# Editing a nanobody against the thioesterase PaaI

The target was PaaI, a bacterial hydroxyphenylacetyl-CoA thioesterase.

Target sequence: MQQQAEKVVKTMLEKDAYSRWLGIELVKIAPGTAVVRMKVRGEMLNGFGVCHGGITYALADSAFAFAANTQGRISMSIQNSISYTRQVQLDDLLTASAVESSPGDKIAVYDVIVTNQRNEEVALFRGTVYRTSKELIAHA

Starting nanobody (VHH): QVQLQESGGGLVQPGGSLRLSCAASGDISRALAMGWYRQSPGKQRELVATIYGGDVTNHVYSVKGRFTISRENAKNAWYLQMNSLKPEDTGVYYCHARINIDVSSWGQGTQVTVSS

Computed backbone of the complex, before any changes:
Amino acid sequence: MQQQAEKVVKTMLEKDAYSRWLGIELVKIAPGTAVVRMKVRGEMLNGFGVCHGGITYALADSAFAFAANTQGRISMSIQNSISYTRQVQLDDLLTASAVESSPGDKIAVYDVIVTNQRNEEVALFRGTVYRTSKELIAHA
Amino acid sequence: QVQLQESGGGLVQPGGSLRLSCAASGDISRALAMGWYRQSPGKQRELVATIYGGDVTNHVYSVKGRFTISRENAKNAWYLQMNSLKPEDTGVYYCHARINIDVSSWGQGTQVTVSS
């Protein structure tokens, strides 16, 4: 399970040009769990000079997707929500930690907390997946 | 609804050690974050250390190398091992858990006094 989780997520990230452009770094992968990190860059700021909410969402969504797919079956996002609880600034180091909150064979729910380098909460995210019967890595 | 209770505080000499425990009344195995905070007289409550899913930990700079946060899911508990205590570590220590995106909880606090 642990080796499968790590292999699946590494494969996903290697094929994910958007996450690589964001600079997303894997911190910890385990069954049902993912912790990722990224640094906020200048091109990620909105017109008010703070981090665009879409960037924070993308980090949380990546943590969610990685955590959901650790079990090996292709799992599709069907509903997500995010609440932004603190401004994010240039050069902030964001950590997103996703945990399976409601396990299920077909429908599963994951909660994600995003924190900054001072461990202040900046966003709270919930995502729901549908698990297909197809394996992400076809044992080859 | 999850209740948290700290224990392990007390009076200790500088250079000494204490271990704080936080016991939860319910399952914390899926909690998003668990942490320790402290409040010195006349100051705001400040973060000391946090533990996330997968046992990823962070400690604030002032305690790195001296304090260690850890958890035991089987006991619904987490801990703060405090070594090389200094007078500036004096304060009320609180445990906190982000149980899920809707719910968080605080303990009542335990006094730590570092004094000769």

The site lay mostly on target strands, including Val27, Lys28, Ser97 to Ser101, Asp111 to Ile113, Thr115 and Leu124 to Arg126, with Asn119 and Glu121 in a loop. Numbering ran sequentially along each chain, without an antibody scheme. All structures and effects on binding were computed rather than measured. Each mutant was built from and compared with the incumbent, the best design so far.

## p.Leu32His

Note on p.Leu32His: it weakened predicted affinity. In CDR1, Leu32 had rested against target Val99, Asp111, Val112 and Ile113. Histidine kept those neighbors and hydrogen-bonded to target Ser97, but binder Tyr52 lost target Thr115. A polar ring may have suited this largely hydrophobic patch less well.

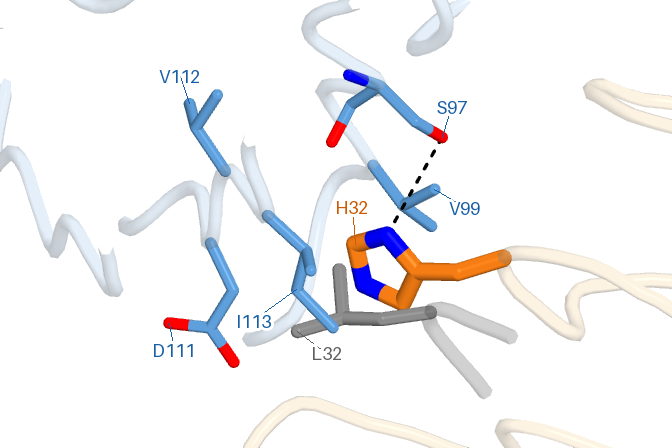
The p.Leu32His edit beside target Ser97, Val99 and Ile113, with the old side chain gray, the new one orange and target residues blue. Each close-up shows one of several predicted models, with close polar atoms joined by dashes; a bond that most other predictions lack is treated as absent in the text.

## p.Gly53Arg/p.Asn58Ser

Given p.Gly53Arg/p.Asn58Ser, the binder was expected to bind far worse. In CDR2, Gly53 had grazed target Thr33, Val35, Ser97 and Val99, while Asn58 had hydrogen-bonded to target Asn119. The mutant could not be placed reliably, so crowding by arginine remained a guess.

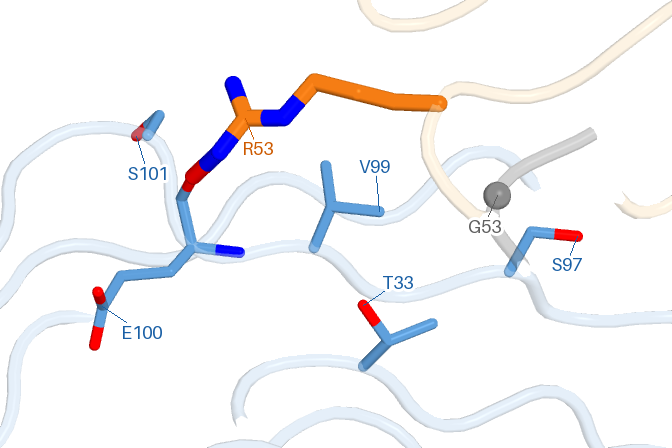
The p.Gly53Arg edit near target Thr33, Ser97 and Val99.

## p.Arg98Met/p.Ile101Pro

Against the incumbent, p.Arg98Met/p.Ile101Pro sharply lowered predicted affinity. In CDR3, Arg98 had formed a salt bridge with target Glu121 and lain against Ile113 and Leu124. Binder Ile101 had met target Asp111 and Leu124 to Arg126. No dependable complex emerged; the lost charge or proline's backbone constraint could have been responsible.

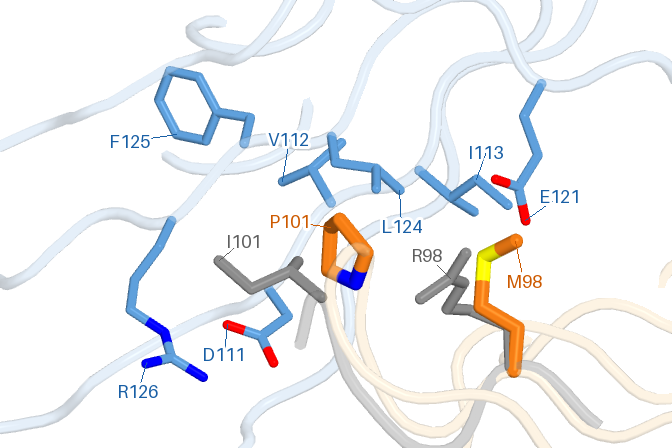
The p.Arg98Met/p.Ile101Pro edits overlaid on the earlier pose, with target Asp111, Glu121 and Leu124.

## p.Tyr52Arg

For the p.Tyr52Arg mutant, the interface was predicted to bind better, and it became the incumbent. Binder Tyr52 had hydrogen-bonded to target Thr115 and Asn119 and leaned on Ser97. Arginine kept those bonds and added one to Ser97, although binder Asn58 lost target Asn119. Its flexible, donor-rich side chain probably matched this polar cluster better.

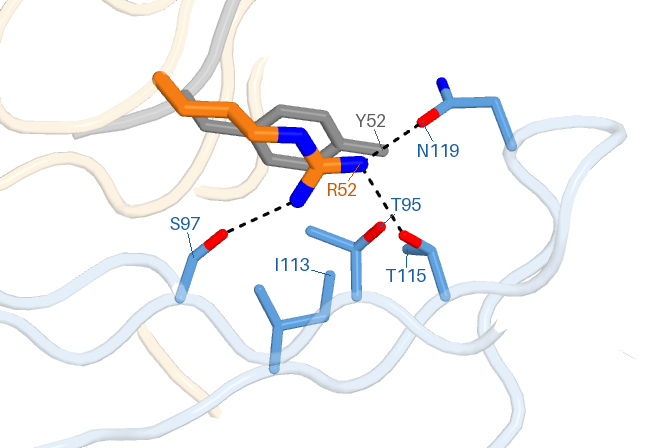
The p.Tyr52Arg edit among target Ser97, Thr115 and Asn119.

## p.Arg30Thr/p.Gly53Thr

When p.Arg30Thr/p.Gly53Thr was modeled, the complex was about as stable as before, and the incumbent stayed. In CDR1, Thr30 gave up arginine's hydrogen bond to the target Glu100 backbone and its contacts with Ser101 and Pro103. Binder Thr53 gained packing against target Thr33 and Ser97, which may have offset the loss.

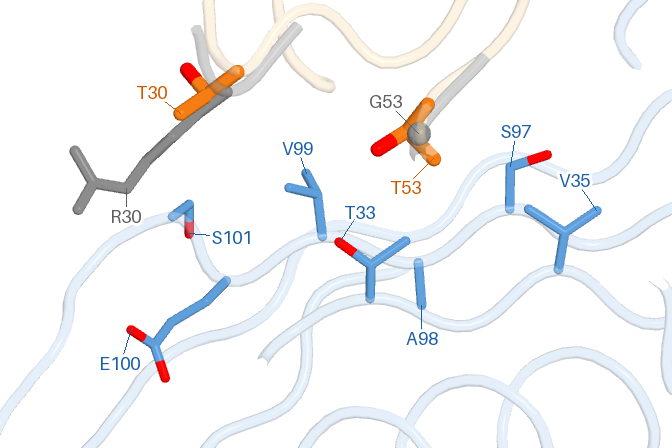
The p.Arg30Thr/p.Gly53Thr edits with target Thr33, Ser97 and Glu100.

## p.Gly54Leu

The p.Gly54Leu edit weakened predicted affinity. In CDR2, Gly54 had only skimmed the target, whereas Leu54 made a backbone hydrogen bond to target Lys28 and packed against Lys28 to Ala30 and Thr33. However, binder Arg30 lost target Ser101 and Pro103, and binder Leu32 lost target Val112. The new foothold perhaps came at CDR1's expense.

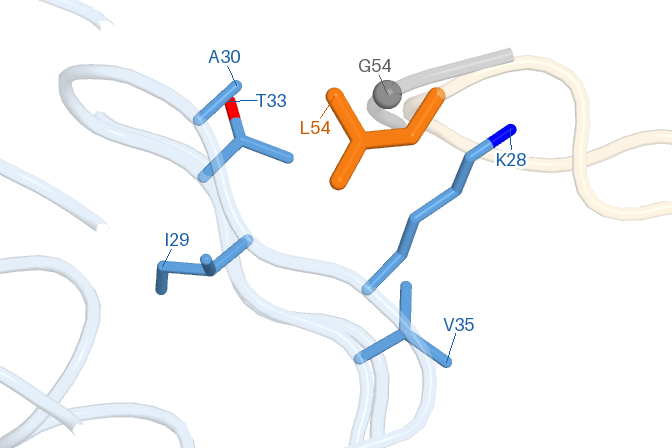
The p.Gly54Leu edit beside target Lys28, Ile29, Ala30 and Thr33.

## p.Leu32Ile/p.Arg52Tyr/p.Gly53Leu

With p.Leu32Ile/p.Arg52Tyr/p.Gly53Leu, the binder was expected to bind far worse. Binder Ile32 retained only target Val99 and Ile113, and binder Leu53 rested on target Thr33. The restored Tyr52 lacked arginine's hydrogen bonds to target Ser97 and Thr115. That reversal plausibly contributed, though the effects were not separated.

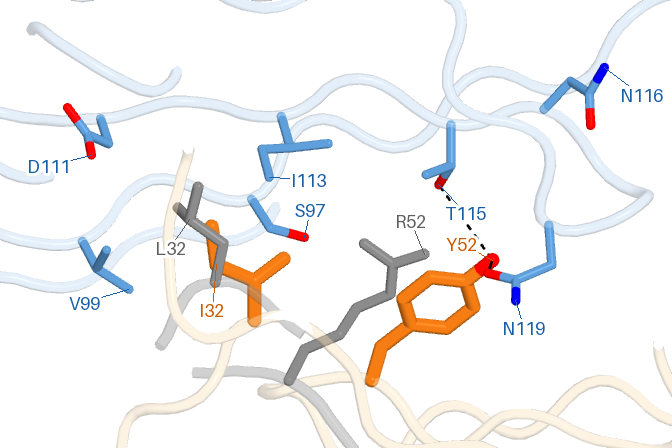
The p.Leu32Ile/p.Arg52Tyr edits with target Ser97, Val99, Thr115 and Asn119.

## p.Leu32Tyr/p.Val56Leu

Relative to the incumbent, p.Leu32Tyr/p.Val56Leu greatly lowered computed affinity. Binder Tyr32 reached target Ser97 and hydrogen-bonded to the Asp111 backbone but lost Val112. In CDR2, Leu56 kept target Val27 while losing Lys28 and Val35. Binder Arg30 and Arg98 also shed contacts, suggesting that added bulk disturbed the wider fit.

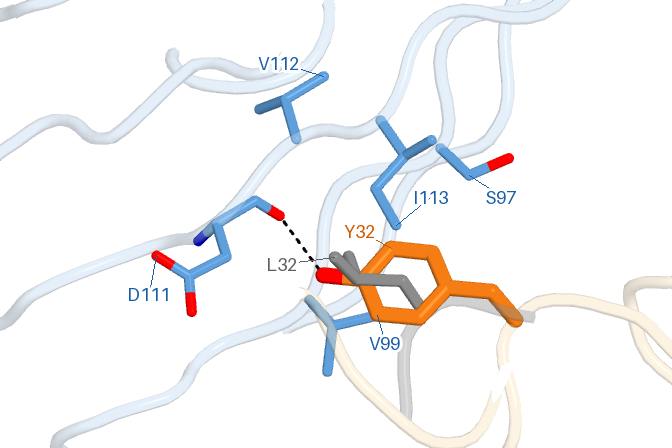
The p.Leu32Tyr edit against target Val99, Asp111 and Ile113.

## p.Gly53Ala/p.Ile101Val/p.Ser104Ala

For p.Gly53Ala/p.Ile101Val/p.Ser104Ala, the modeled interface bound better, and all three edits were carried forward. Binder Ala53, like glycine, only brushed the target, and CDR3 position 104 made no lasting contact either way. Binder Val101 kept isoleucine's backbone hydrogen bond to target Asp111 and most of its packing, but lost Phe125. These contacts did not explain the gain.

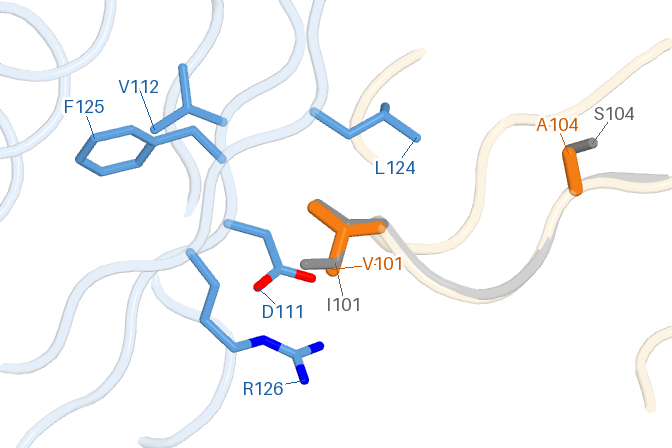
The p.Ile101Val/p.Ser104Ala edits with target Asp111, Leu124, Phe125 and Arg126.

## p.Thr50Leu/p.Arg98Leu/p.Asp102Leu

When p.Thr50Leu/p.Arg98Leu/p.Asp102Leu was modeled, the complex was strongly destabilized and its arrangement became uncertain. Binder Thr50 had touched target Asn119, while binder Arg98 and Asp102 had paired with target Glu121 and Arg126, respectively. Leucine could not supply those salt bridges, a likely cost.

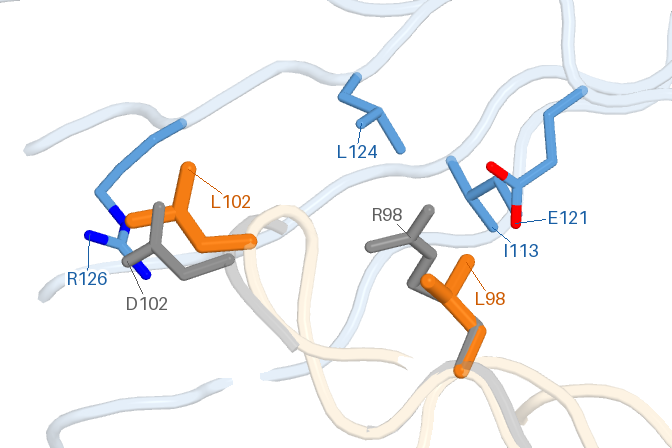
The p.Arg98Leu/p.Asp102Leu edits overlaid on the earlier pose, with target Glu121 and Arg126.

## p.Arg98Met

Note on p.Arg98Met: alone, it greatly weakened predicted affinity and left no trustworthy binding geometry. Methionine could in principle have mimicked arginine's packing against target Ile113 and Leu124, but not its salt bridge to Glu121. This pointed to the charged group as an anchor.

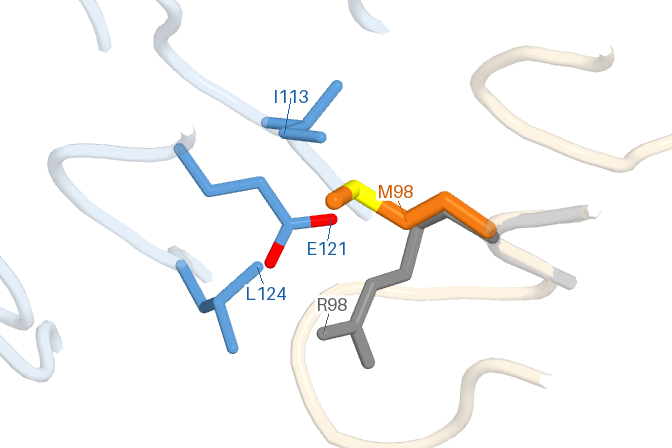
The p.Arg98Met edit overlaid on the earlier pose, with target Ile113, Glu121 and Leu124.

## p.Thr50Ile/p.Val101Leu

Given p.Thr50Ile/p.Val101Leu, the binder was expected to bind worse. In CDR2, Ile50 still touched target Asn119. Binder Leu101 reached target Phe125 but lost the backbone hydrogen bond to Asp111, and binder Arg52 lost its bond to target Ser97. The extra packing apparently did not repay those polar losses.

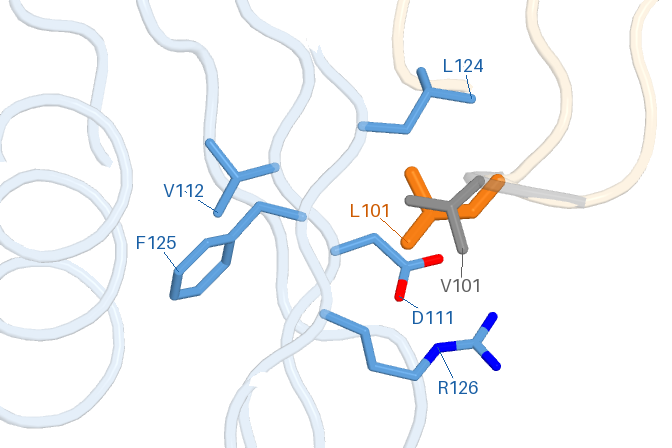
The p.Val101Leu edit near target Asp111, Phe125 and Arg126.

## p.Val56Gly

With the incumbent as baseline, p.Val56Gly lowered predicted affinity. Removing the side chain ended its packing against target Val27 and Lys28. Binder Asp55 gained target Val35 and a salt bridge to target Arg37, but binder Tyr37, Arg52 and Arg98 all lost interactions. Valine may have steadied this edge of the interface.

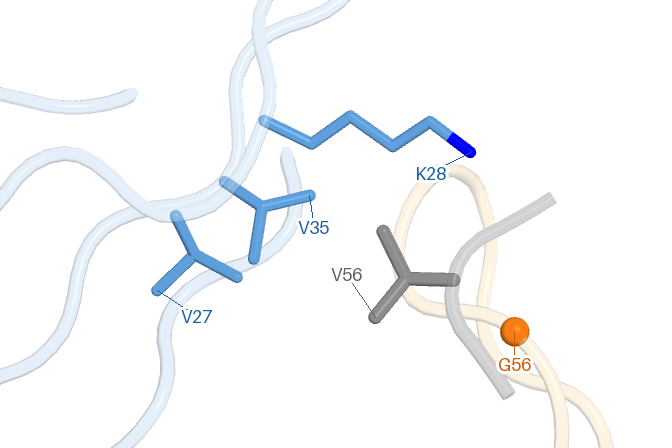
The p.Val56Gly edit beside target Val27, Lys28 and Val35.

## p.Leu32Ile

For the p.Leu32Ile mutant, predicted binding was about the same, so leucine stayed. Isoleucine kept target Val99, Asp111 and Ile113 and traded Val112 for Ser97. Despite some lost packing elsewhere, the patch seemed to accept either aliphatic isomer.

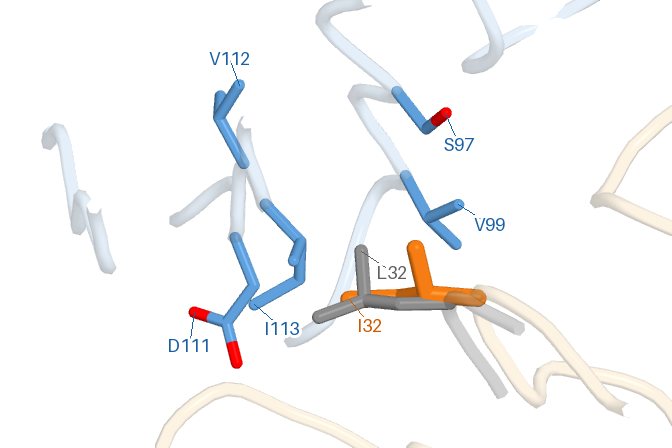
The p.Leu32Ile edit among target Ser97, Val99 and Ile113.

## p.Gly54Asp/p.Arg98His/p.Val101Asp

When p.Gly54Asp/p.Arg98His/p.Val101Asp was modeled, the complex was severely destabilized and the binder could not be positioned with confidence. Binder Gly54 had made little contact. Histidine probably could not replace arginine's bridge to target Glu121, and binder Asp101 may have repelled target Asp111.

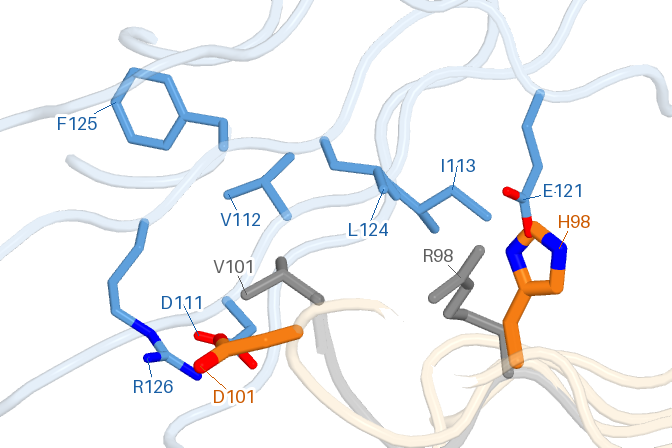
The p.Arg98His/p.Val101Asp edits overlaid on the earlier pose, with target Asp111 and Glu121.

## p.Arg52Thr/p.Gly54Glu/p.Arg98His

Together, p.Arg52Thr/p.Gly54Glu/p.Arg98His greatly weakened predicted affinity, and no reliable structure resulted. Besides adding an acid to CDR2, the edits removed the arginines serving target Glu121 and the Ser97, Thr115 and Asn119 cluster. The shorter replacements presumably lacked the reach.

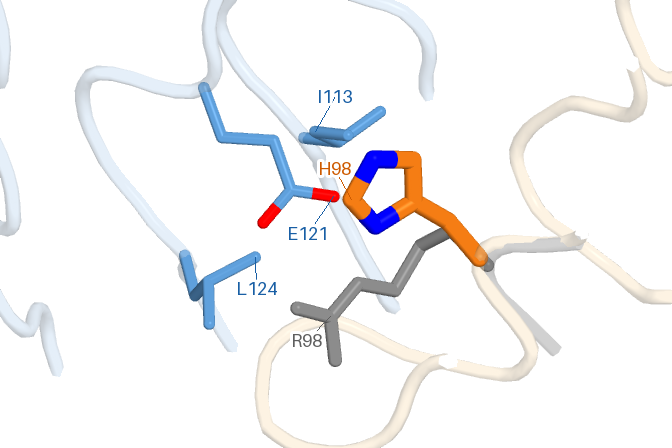
The p.Arg98His edit overlaid on the earlier pose, with target Ile113, Glu121 and Leu124.

## p.Arg30Glu/p.Leu32Met/p.Asn100Asp

Carrying p.Arg30Glu/p.Leu32Met/p.Asn100Asp, the binder was expected to bind far worse, and its placement was unresolved. Binder Arg30 had formed a salt bridge with target Glu100, and binder Asn100 had sat near target Asp111, so both new acids risked repulsion. Methionine's effect on the hydrophobic patch could not be isolated.

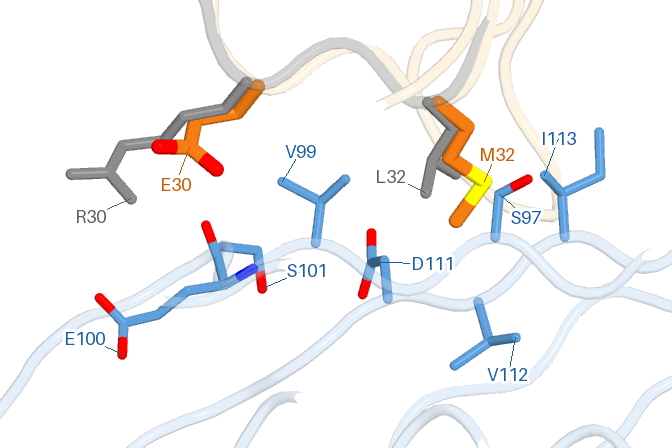
The p.Arg30Glu/p.Leu32Met edits overlaid on the earlier pose, with target Val99, Glu100 and Asp111.

## p.Ala33Met/p.Asn58Tyr

Against the incumbent, p.Ala33Met/p.Asn58Tyr raised predicted affinity, and both edits were kept. Neither position had been in steady contact in the incumbent. Now Met33 in CDR1 lay against target Ile113 and Thr115, and Tyr58 in CDR2 against target Asn119, which gained a hydrogen bond from binder Thr50 and lost one from binder Tyr37. The larger side chains probably filled unused space, though neither could be credited alone.

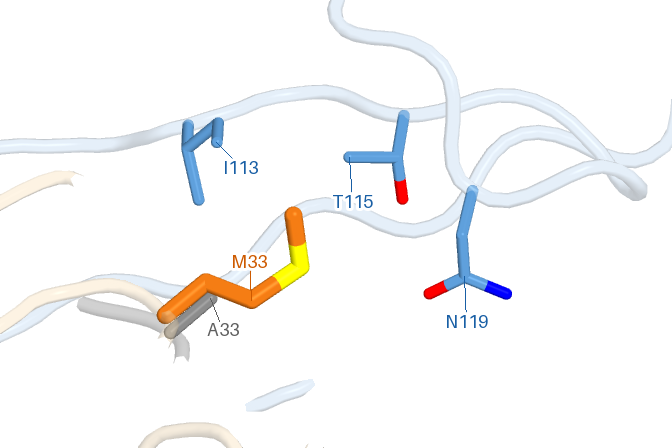
The p.Ala33Met edit with target Ile113, Thr115 and Asn119.

## The design and its interface

The best design carried p.Ala33Met/p.Tyr52Arg/p.Gly53Ala/p.Asn58Tyr/p.Ile101Val/p.Ser104Ala. It was predicted to bind far better than the start, with a confidently modeled interface.

Final sequence: QVQLQESGGGLVQPGGSLRLSCAASGDISRALMMGWYRQSPGKQRELVATIRAGDVTYHVYSVKGRFTISRENAKNAWYLQMNSLKPEDTGVYYCHARINVDVASWGQGTQVTVSS

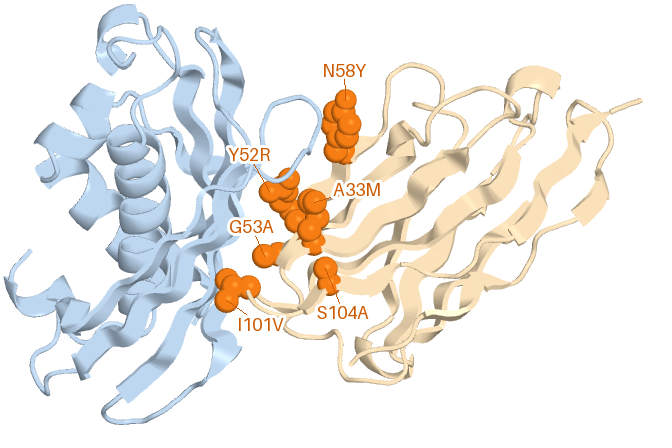
The whole final complex, with the target pale blue, the binder pale orange and side chains that differ from the start as orange spheres.

The predictions favored arginine at binder position 98, facing target Glu121, and at 52, hydrogen-bonding to target Ser97, Thr115 and Asn119. They also favored modest aliphatic side chains: leucine or isoleucine at binder 32 against target Val99 and Ile113, and valine at binder 56 against target Val27 and Lys28. Binder Met33, Tyr58 and Val101 supplied further packing, though each was supported only in combination. Binder Arg30 and Asp102 complemented target Glu100 and Arg126, but neither was tested alone.

The predictions argued most strongly against replacing binder Arg98. They also disfavored rings at binder 32, leucine at 54, glycine at 56 and, within combined edits, acids facing target Glu100 or Asp111. New local contacts often failed to help when established ones were lost elsewhere.